# A helical minibinder against a Flavobacteriaceae spermidine synthase

A phenylalanine on one helix of spermidine synthase from Flavobacteriaceae gave this site its most distinctive feature: an aromatic ring within reach of both binding helices of a 93-residue minibinder. All structures and outcomes described here were predicted by computation, and none was checked at the bench.

Target sequence: MFKKYLSYFLPVNIHKKTSQISKNLEVTWNNGQLVLDSENTNYSYGSLQRILRKGLKYIGYSRIQNFNSVLVLGVAGGSVIKTLVDEVKFTRKITGVEIDKDVVEIANSFFKLDQIENLNIVVDDAFEFVLKTKEKYDLIIIDIFQDTTMPNFLFEDFFIQRVNFLLNVNGFILFNTMVLDYKDRRRNAAYKSRFDEKYSVRMYPKVEVHNELFTIKKLA

Starting binder sequence: MSILEIVRKAIREEFKELLKNNGPEKAYYKLVDIIAEYDEMSQNAIRENYKNGEITEEEMKELLKQVKEFYKFALMFAFEELLKELARQKALQ

Predicted complex (target, then binder):
Amino acid sequence: MFKKYLSYFLPVNIHKKTSQISKNLEVTWNNGQLVLDSENTNYSYGSLQRILRKGLKYIGYSRIQNFNSVLVLGVAGGSVIKTLVDEVKFTRKITGVEIDKDVVEIANSFFKLDQIENLNIVVDDAFEFVLKTKEKYDLIIIDIFQDTTMPNFLFEDFFIQRVNFLLNVNGFILFNTMVLDYKDRRRNAAYKSRFDEKYSVRMYPKVEVHNELFTIKKLA
Amino acid sequence: MSILEIVRKAIREEFKELLKNNGPEKAYYKLVDIIAEYDEMSQNAIRENYKNGEITEEEMKELLKQVKEFYKFALMFAFEELLKELARQKALQ
Repeated sequence: MFKKYLSYFLPVNIHKKTSQISKNLEVTWNNGQLVLDSENTNYSYGSLQRILRKGLKYIGYSRIQNFNSVLVLGVAGGSVIKTLVDEVKFTRKITGVEIDKDVVEIANSFFKLDQIENLNIVVDDAFEFVLKTKEKYDLIIIDIFQDTTMPNFLFEDFFIQRVNFLLNVNGFILFNTMVLDYKDRRRNAAYKSRFDEKYSVRMYPKVEVHNELFTIKKLA
Repeated sequence: MSILEIVRKAIREEFKELLKNNGPEKAYYKLVDIIAEYDEMSQNAIRENYKNGEITEEEMKELLKQVKEFYKFALMFAFEELLKELARQKALQ
């Protein structure tokens, strides 16, 4: 049944329905791709590192040191990974997910991420990765942007529920968001409301002016 | 029925079949593997059509983009089925 439906619609008829299919799928599929250039390189280790360092401090360095596994969605230049290794002294497993292999090459060449022995970088779409991974995590860092915009899927119910599913009890989500206007403020308020009493949600607005951090603890 | 509704129905039916012999989480990950197999088959078919001159390079790239979008929806639908089954099992306890 399943094989019959997919084979009929995916490989045989796709090019005949291109414009119709794209219109039907557009709203749900924003893919965040972080692009590094000389200006983004400074941003990756300047304000971004300060922002995420504050987030890690809100959770607590000593608490993070006791975690067994960390997932980083959106690696970019790897500034939060460097903070985890160099400042938090985290020695256990770090998995980084980055969609753009050229970004990974830049991070290895310019920021020496390939020299971090407890780091595994997976080149994959964060959307797909979270649905495929069989691992659970004690800390999930979500740091995905395309310039100043954030992919819509980060705020969709399936992604929120899947990240929650992957999080161990007493684990944390650190979510870095950009707030530039009233629509972003409404988006973040709606996001906070998606967590029930099994979670402790804290918002830290105006971190480095435009960023709003969430720290979310899974209580049960 | 939209193409997304057809995909959702196919995912639901396959998940039900997998549940006959597996717990919900195991059934989910088996379903993820099946979806990945069909995604690979679809991509290979599109690339063969390009190699055989049946489609242009631009058409191939657009079709591969669309297959990736369907793959993402299929994974999302599979997870929705897992959540529904876990909720159903909790309600029966």

That ring, the target's Phe165, belonged to a hydrophobic patch with Phe127, Leu131 and Phe158. Around the patch lay acidic Asp125 and Glu128, polar Gln161 and Thr133, and basic Lys132, Lys134 and Arg162. The binder's helix 3 ran across this surface, while its helix 2 presented Tyr28 and Tyr29 to the stretch from target Leu131 to Lys134. All mutations were made in the binder, and each round was compared with the working design, the best one found up to that point.

## Helix 3 and the target's N-terminal region

Round 1 introduced E69W, which gave a better predicted binder. Glu69, on helix 3, had made no lasting contact, whereas the tryptophan packed against target Leu25, outside the main site. The binder's Lys65 also gained a salt bridge to target Glu26. The large ring probably helped by covering additional nonpolar surface, and this variant became the working design.

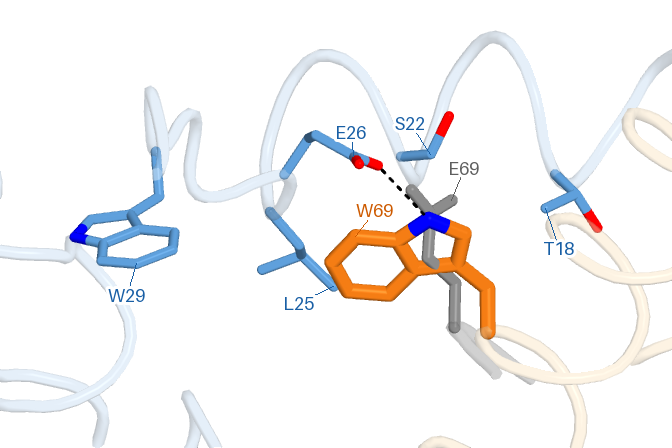
E69W near target Ser22, Leu25, Glu26 and Trp29, with the old side chain in gray, the new one in orange and target residues in blue. Here and below, any dashes link polar atoms that lie close in one sampled model; the discussion ignores those that don't recur across predictions.

Round 2 combined Y38M, N49E, W69V and F79W, and the result was a better predicted binder. Phe79 of helix 3 had lain against target Leu131, Gln161, Arg162 and Phe165. Trp79 kept these partners, reached Phe158 and hydrogen-bonded to its backbone, as an indole NH can and a phenyl ring cannot.

The pose shifted, and several peripheral contacts disappeared. Val69 did not reach target Leu25, Met38 gave up the tyrosine's packing on target Phe2 and Leu6, and the binder's Ile6 and Ala10 left the target's N-terminus. Position 49 made no contact before or after. Trp79 was the likeliest source of the gain, although it was not tested alone. All four mutations were carried into the working design.

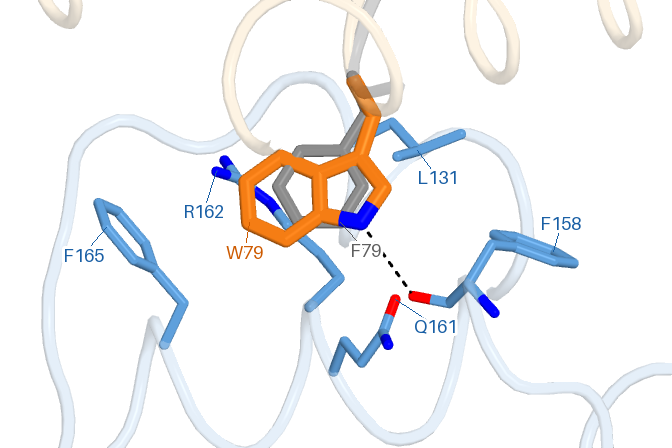
F79W among target Leu131, Phe158, Gln161, Arg162 and Phe165.

## Helix 1 and the face of helix 3

In round 3, L4I, E5D, L83T and L86I together made a much poorer predicted binder. Positions 4 and 5, on helix 1, stayed clear of the target, and position 86 only grazed target Phe165 with either side chain. Leu83 had rested on target Gln161, which the shorter threonine scarcely reached. The pose moved, and new packing between the binder's Tyr28 and target Arg162 did not compensate. Lost reach at position 83 may have contributed, as may the lower helix propensity of all four replacements.

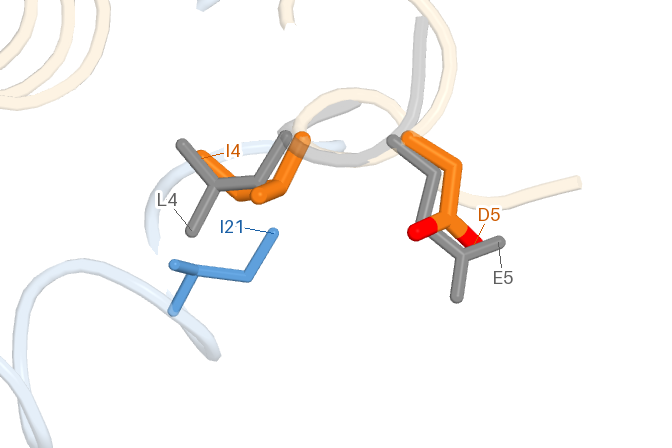
L4I and E5D, shown with target Ile21.

The round 4 variant carried L4A, Y71F, K72Q and W79I and was a far poorer predicted binder. It could not be placed reliably on the target, so only the former contacts offered clues. Leu4 had none, but Tyr71 had packed on target Glu128, and Lys72 had formed a salt bridge with target Asp125. Glutamine removed that charge, while isoleucine at position 79 lacked both the breadth and the hydrogen-bond donor of tryptophan. Either loss could have been costly.

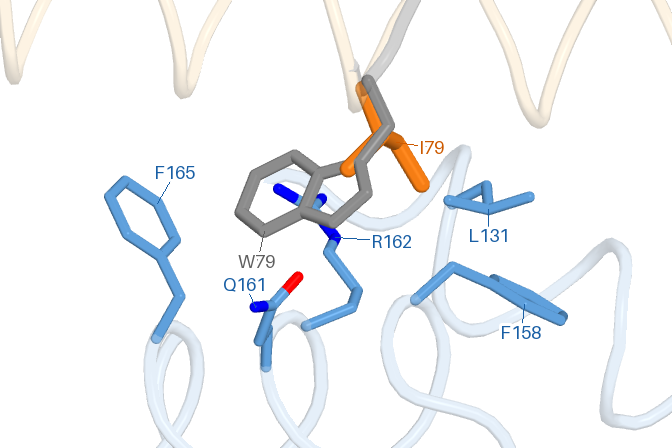
W79I overlaid beside target Leu131, Phe158, Gln161, Arg162 and Phe165.

Round 5 tested I3P alone and produced a poorer predicted binder. Neither residue at this helix 1 position held a contact with the target, yet the binder adopted a different pose. The contacts did not explain the result. Proline may have altered the start of the helix.

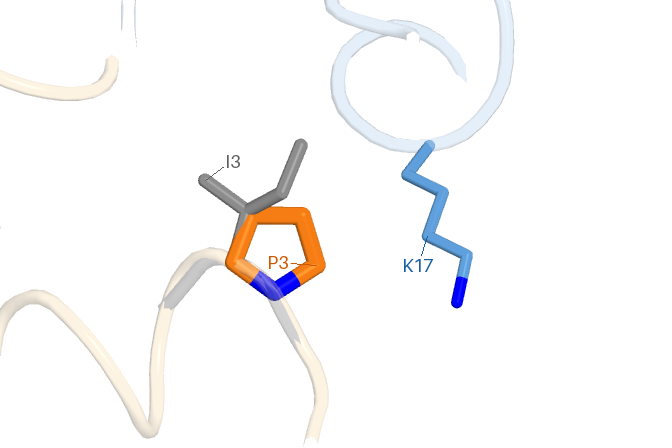
I3P, shown with target Lys17.

With R8W, F73L, L75R and L83M, round 6 yielded a much poorer predicted binder. No dependable pose emerged. Arg8 and Phe73 had not engaged the target, whereas Leu75 had packed on target Glu128 and Leu131, and Leu83 on target Gln161. An arginine at position 75 might have paired with the glutamate, but it would also have brought a charge against the hydrophobic patch. That was a plausible cause, though inseparable from the other mutations.

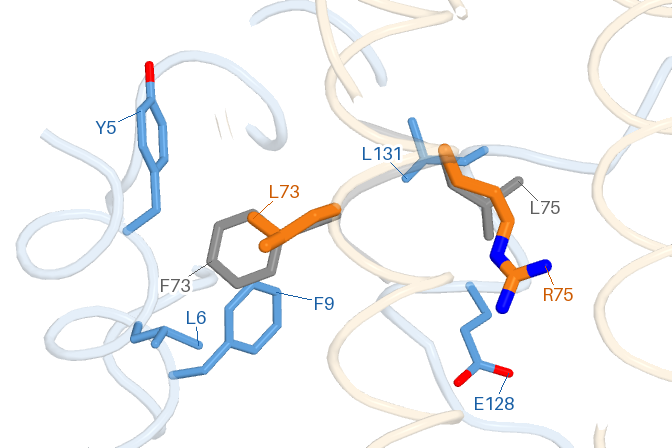
L75R and F73L overlaid near target Tyr5, Leu6, Phe9, Glu128 and Leu131.

## Helix 2 and the charged borders

The single mutation of round 7, E25K, made the design a far poorer predicted binder. Glu25 of helix 2 had packed against target Phe165. Lysine did so too, but it also placed a positive charge close to target Lys136. The pose shifted, and the binder's Met76 lost its packing on target Phe127. Since the Phe165 contact survived, repulsion at this basic edge was the likely explanation.

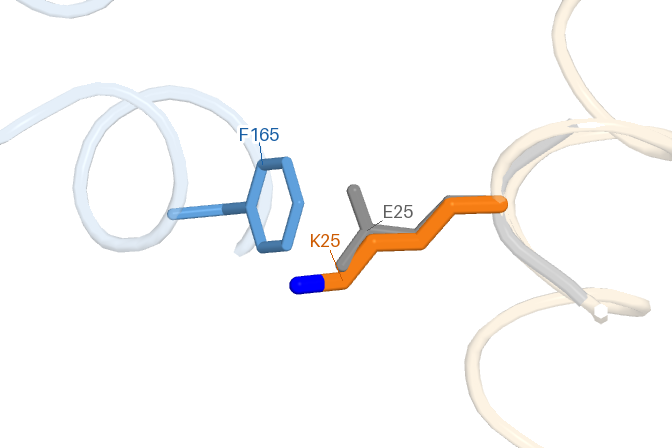
E25K beside target Phe165.

Round 8 brought together L4I, D33S, K72R and W79E, giving a markedly poorer predicted binder. The model found no convincing arrangement for the complex. Leu4 and Asp33 had made no contacts to lose, and arginine preserved the charge at position 72. Suspicion therefore fell mainly on W79E, which would have put a small, strongly hydrated carboxylate where the indole had covered target Leu131, Phe158 and Phe165.

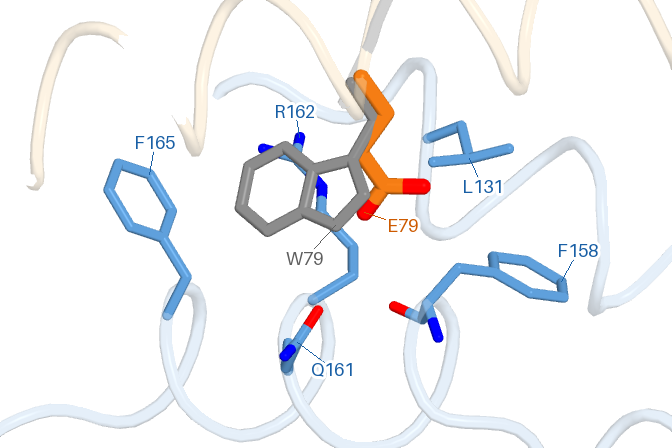
W79E overlaid beside target Leu131, Phe158, Gln161, Arg162 and Phe165.

M41E, in round 9, was a poorer predicted binder. This helix 2 position had no stable target contact as either methionine or glutamate, but the pose changed. Replacing a nonpolar side chain with a charged one may have disturbed the binder's own packing, although the contacts gave no direct evidence.

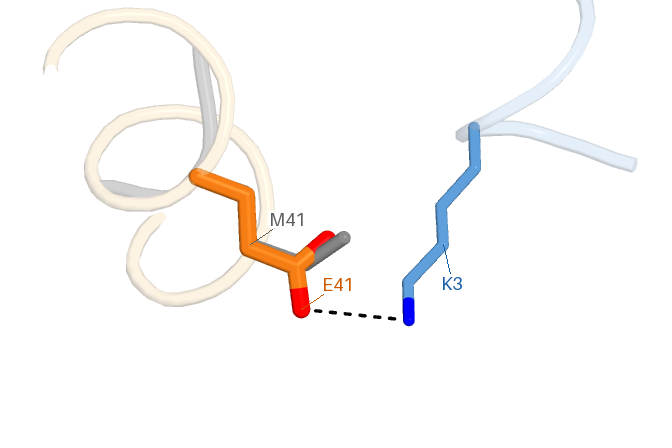
M41E, shown with target Lys3.

Round 10 applied Y29H, K68Q, K72Y and M76Q, and a far poorer predicted binder resulted. Its position on the target was too uncertain to interpret. The binder's Tyr29 had packed on target Thr133 and Lys134 and hydrogen-bonded to the Thr133 backbone and to Arg162, a span that histidine was probably too short to reproduce. The other mutations removed the lysines paired with target Glu128 and Asp125, and set a polar amide where Met76 had met target Phe127 and Phe158. The individual costs could not be separated.

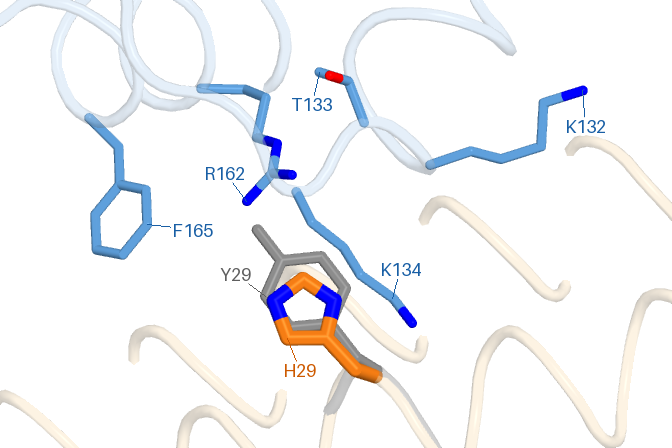
Y29H overlaid near target Lys132, Thr133, Lys134, Arg162 and Phe165.

## The surface around target Gln161 and Arg162

Round 11 made only L83V, which gave a poorer predicted binder. Like threonine in round 3, valine barely reached target Gln161, where leucine had packed. As the pose shifted, the binder's Ala10 picked up target Tyr5, and its Ile34 and Met38 picked up target Phe2, but these additions did not offset the change. Because valine is nonpolar, the result suggested that length or helix propensity mattered here, beyond hydrophobicity alone.

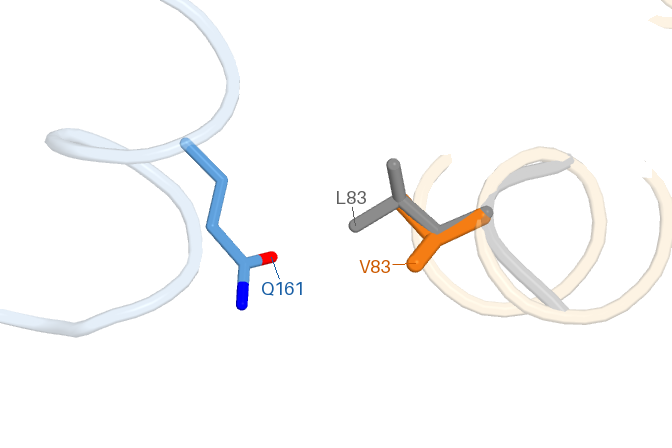
L83V beside target Gln161.

S2E, Y29E, V69E and W79F made up round 12, and the variant was a much poorer predicted binder. In the altered pose, Glu29 still touched target Lys134 but had lost the tyrosine's packing on Thr133 and its hydrogen bonds. Phe79 lay against the same target residues as tryptophan had, without the hydrogen bond to the Phe158 backbone. Position 2 remained free, and Glu69 only brushed target Lys16. The missing hydrogen bonds were a reasonable explanation, with the blame unresolved between positions 29 and 79.

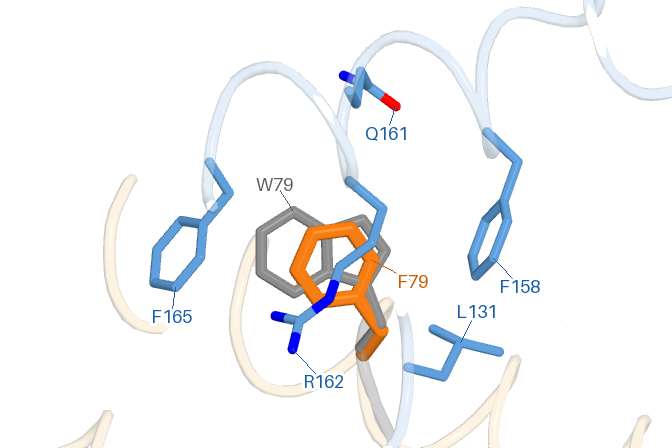
W79F among target Leu131, Phe158, Gln161, Arg162 and Phe165.

For round 13, the mutations were E25H, Y29A, L75Q and E80N, and the outcome was a far poorer predicted binder. No trustworthy complex was obtained. Alanine could supply none of the side-chain interactions of Tyr29, glutamine put a polar group where Leu75 had met target Leu131, and histidine removed the acidic residue next to target Phe165. Glu80 had made no contact. Both binding helices were probably weakened at once.

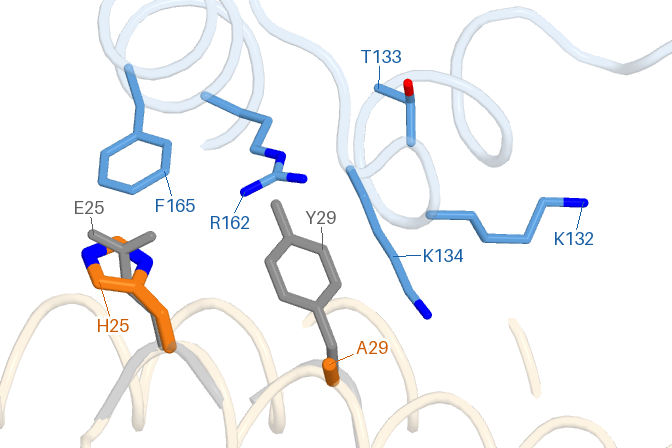
Y29A and E25H overlaid near target Lys132, Thr133, Lys134, Arg162 and Phe165.

## The flank from target Glu128 to Lys134

Round 14 examined D33T, a poorer predicted binder than the working design. Neither aspartate nor threonine at this helix 2 position held a contact with the target, so the cause was unclear. The negative charge may have complemented the basic region around target Lys134 from a distance.

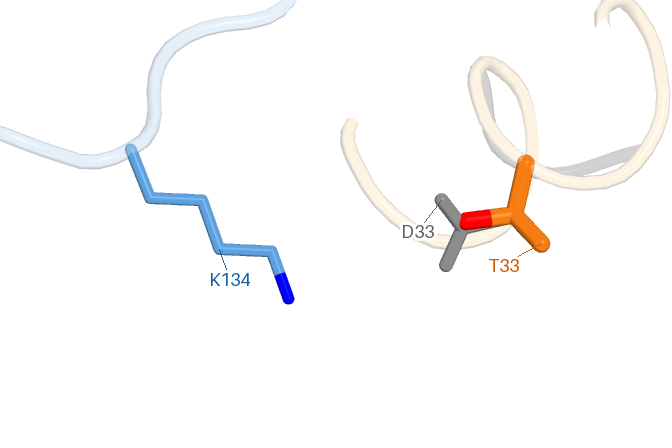
D33T, shown with target Lys134.

Combining E5V, E25G, K68H and L83Y in round 15 led to a much poorer predicted binder. The variant had no well-defined pose. Histidine, mostly uncharged at neutral pH, was unlikely to maintain the salt bridge from Lys68 to target Glu128. Glycine removed the side chain that had met target Phe165 and may have loosened helix 2, while tyrosine added bulk beside target Gln161. Glu5 had been outside the interface, and no single mutation could be held responsible.

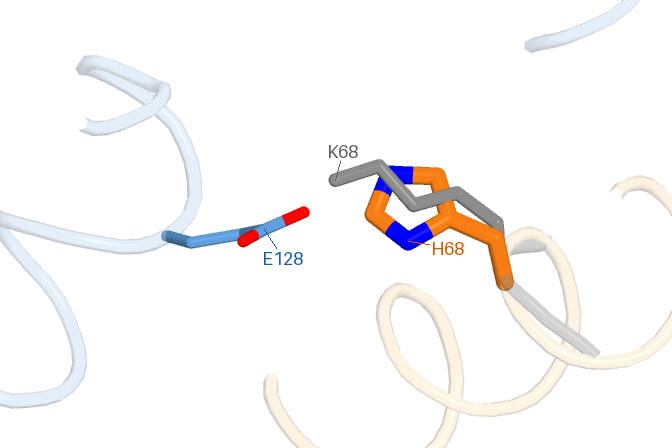
K68H overlaid beside target Glu128.

In round 16, D33F gave a far poorer predicted binder. The phenylalanine found no steady partner on the target, and the pose shifted. Both this mutation and D33T removed a negative charge, and the larger penalty here might have reflected a bulky nonpolar ring in polar surroundings. Again, the contacts did not settle the matter.

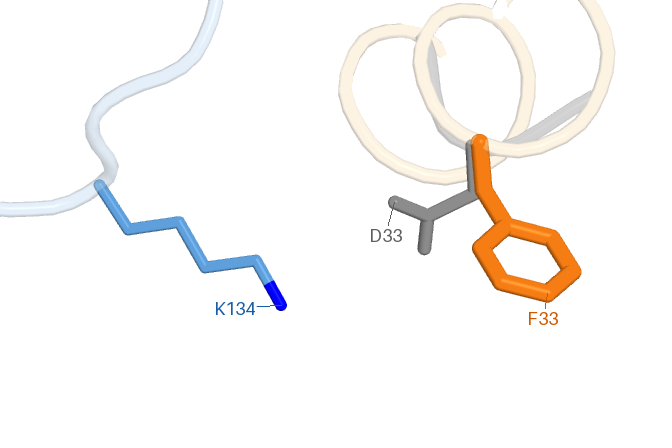
D33F, shown with target Lys134.

Round 17 joined L4I, E25D, Y71K and K72A in what proved a much poorer predicted binder. Lys71 formed a salt bridge with target Glu128 but also lay near the like charge of target Lys132, and the binder's Lys68 lost its own bridge to Glu128. Ala72 packed on target Trp29 and Phe127 but could not pair with Asp125, and the shorter Asp25 hardly touched target Phe165. In the shifted pose, Ile4 met target Ile21, and other helix 1 residues met target Tyr5 and Phe9. These outlying gains apparently could not repay the losses at the main site.

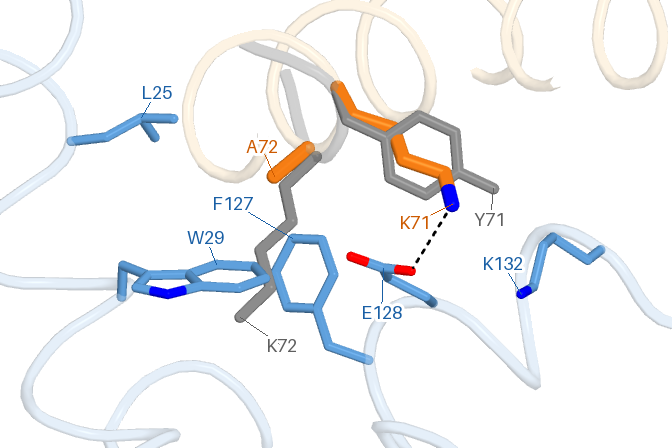
K72A and Y71K near target Leu25, Trp29, Phe127, Glu128 and Lys132.

## The interface as a whole

The best design was that of round 2, which differed from the start by Y38M, N49E, E69V and F79W. It was a far better predicted binder than the starting design, and its interface was modelled with confidence.

Final binder sequence: MSILEIVRKAIREEFKELLKNNGPEKAYYKLVDIIAEMDEMSQNAIREEYKNGEITEEEMKELLKQVKVFYKFALMFAWEELLKELARQKALQ

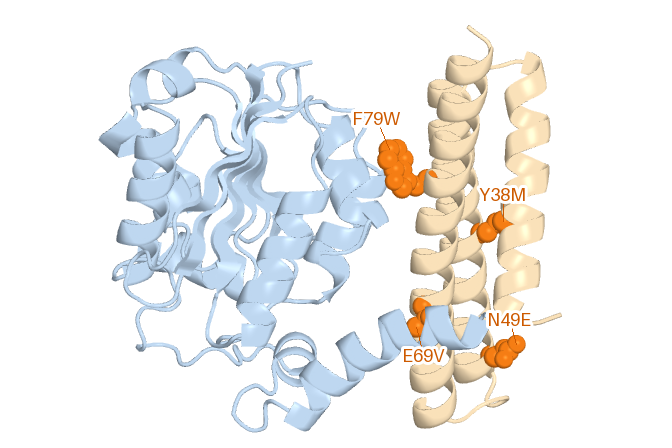
The final complex, with the target in pale blue, the binder in pale orange and the side chains that differ from the start as orange spheres.

At the center, the predictions favored a large aromatic residue at binder position 79, with tryptophan covering target Leu131, Phe158 and Phe165 and hydrogen-bonding to the Phe158 backbone. Nonpolar Leu75 and Met76 completed this core, and Leu83 supplied the reach to target Gln161. On helix 2, Tyr28 and Tyr29 bonded to the target backbone at Leu131 and Thr133, with Tyr29 also engaging Arg162, while Val32 packed on target Lys132.

Around the core, the predictions favored matching charges: binder Lys68 and Lys72 opposite target Glu128 and Asp125, with Tyr71 alongside, and acidic Glu25 and Asp33 toward the target's basic side. Support was most direct for positions 25, 33 and 83, which were mutated alone; the other key positions changed only in combination, or not at all.

The predictions disfavored lysine at position 25, short branched side chains at 83, threonine or phenylalanine at 33, proline at 3 and glutamate at 41. Less certainly, they argued against polar or charged replacements in the core, and against trading the main site's salt bridges and hydrogen bonds for extra packing on the target's N-terminal region.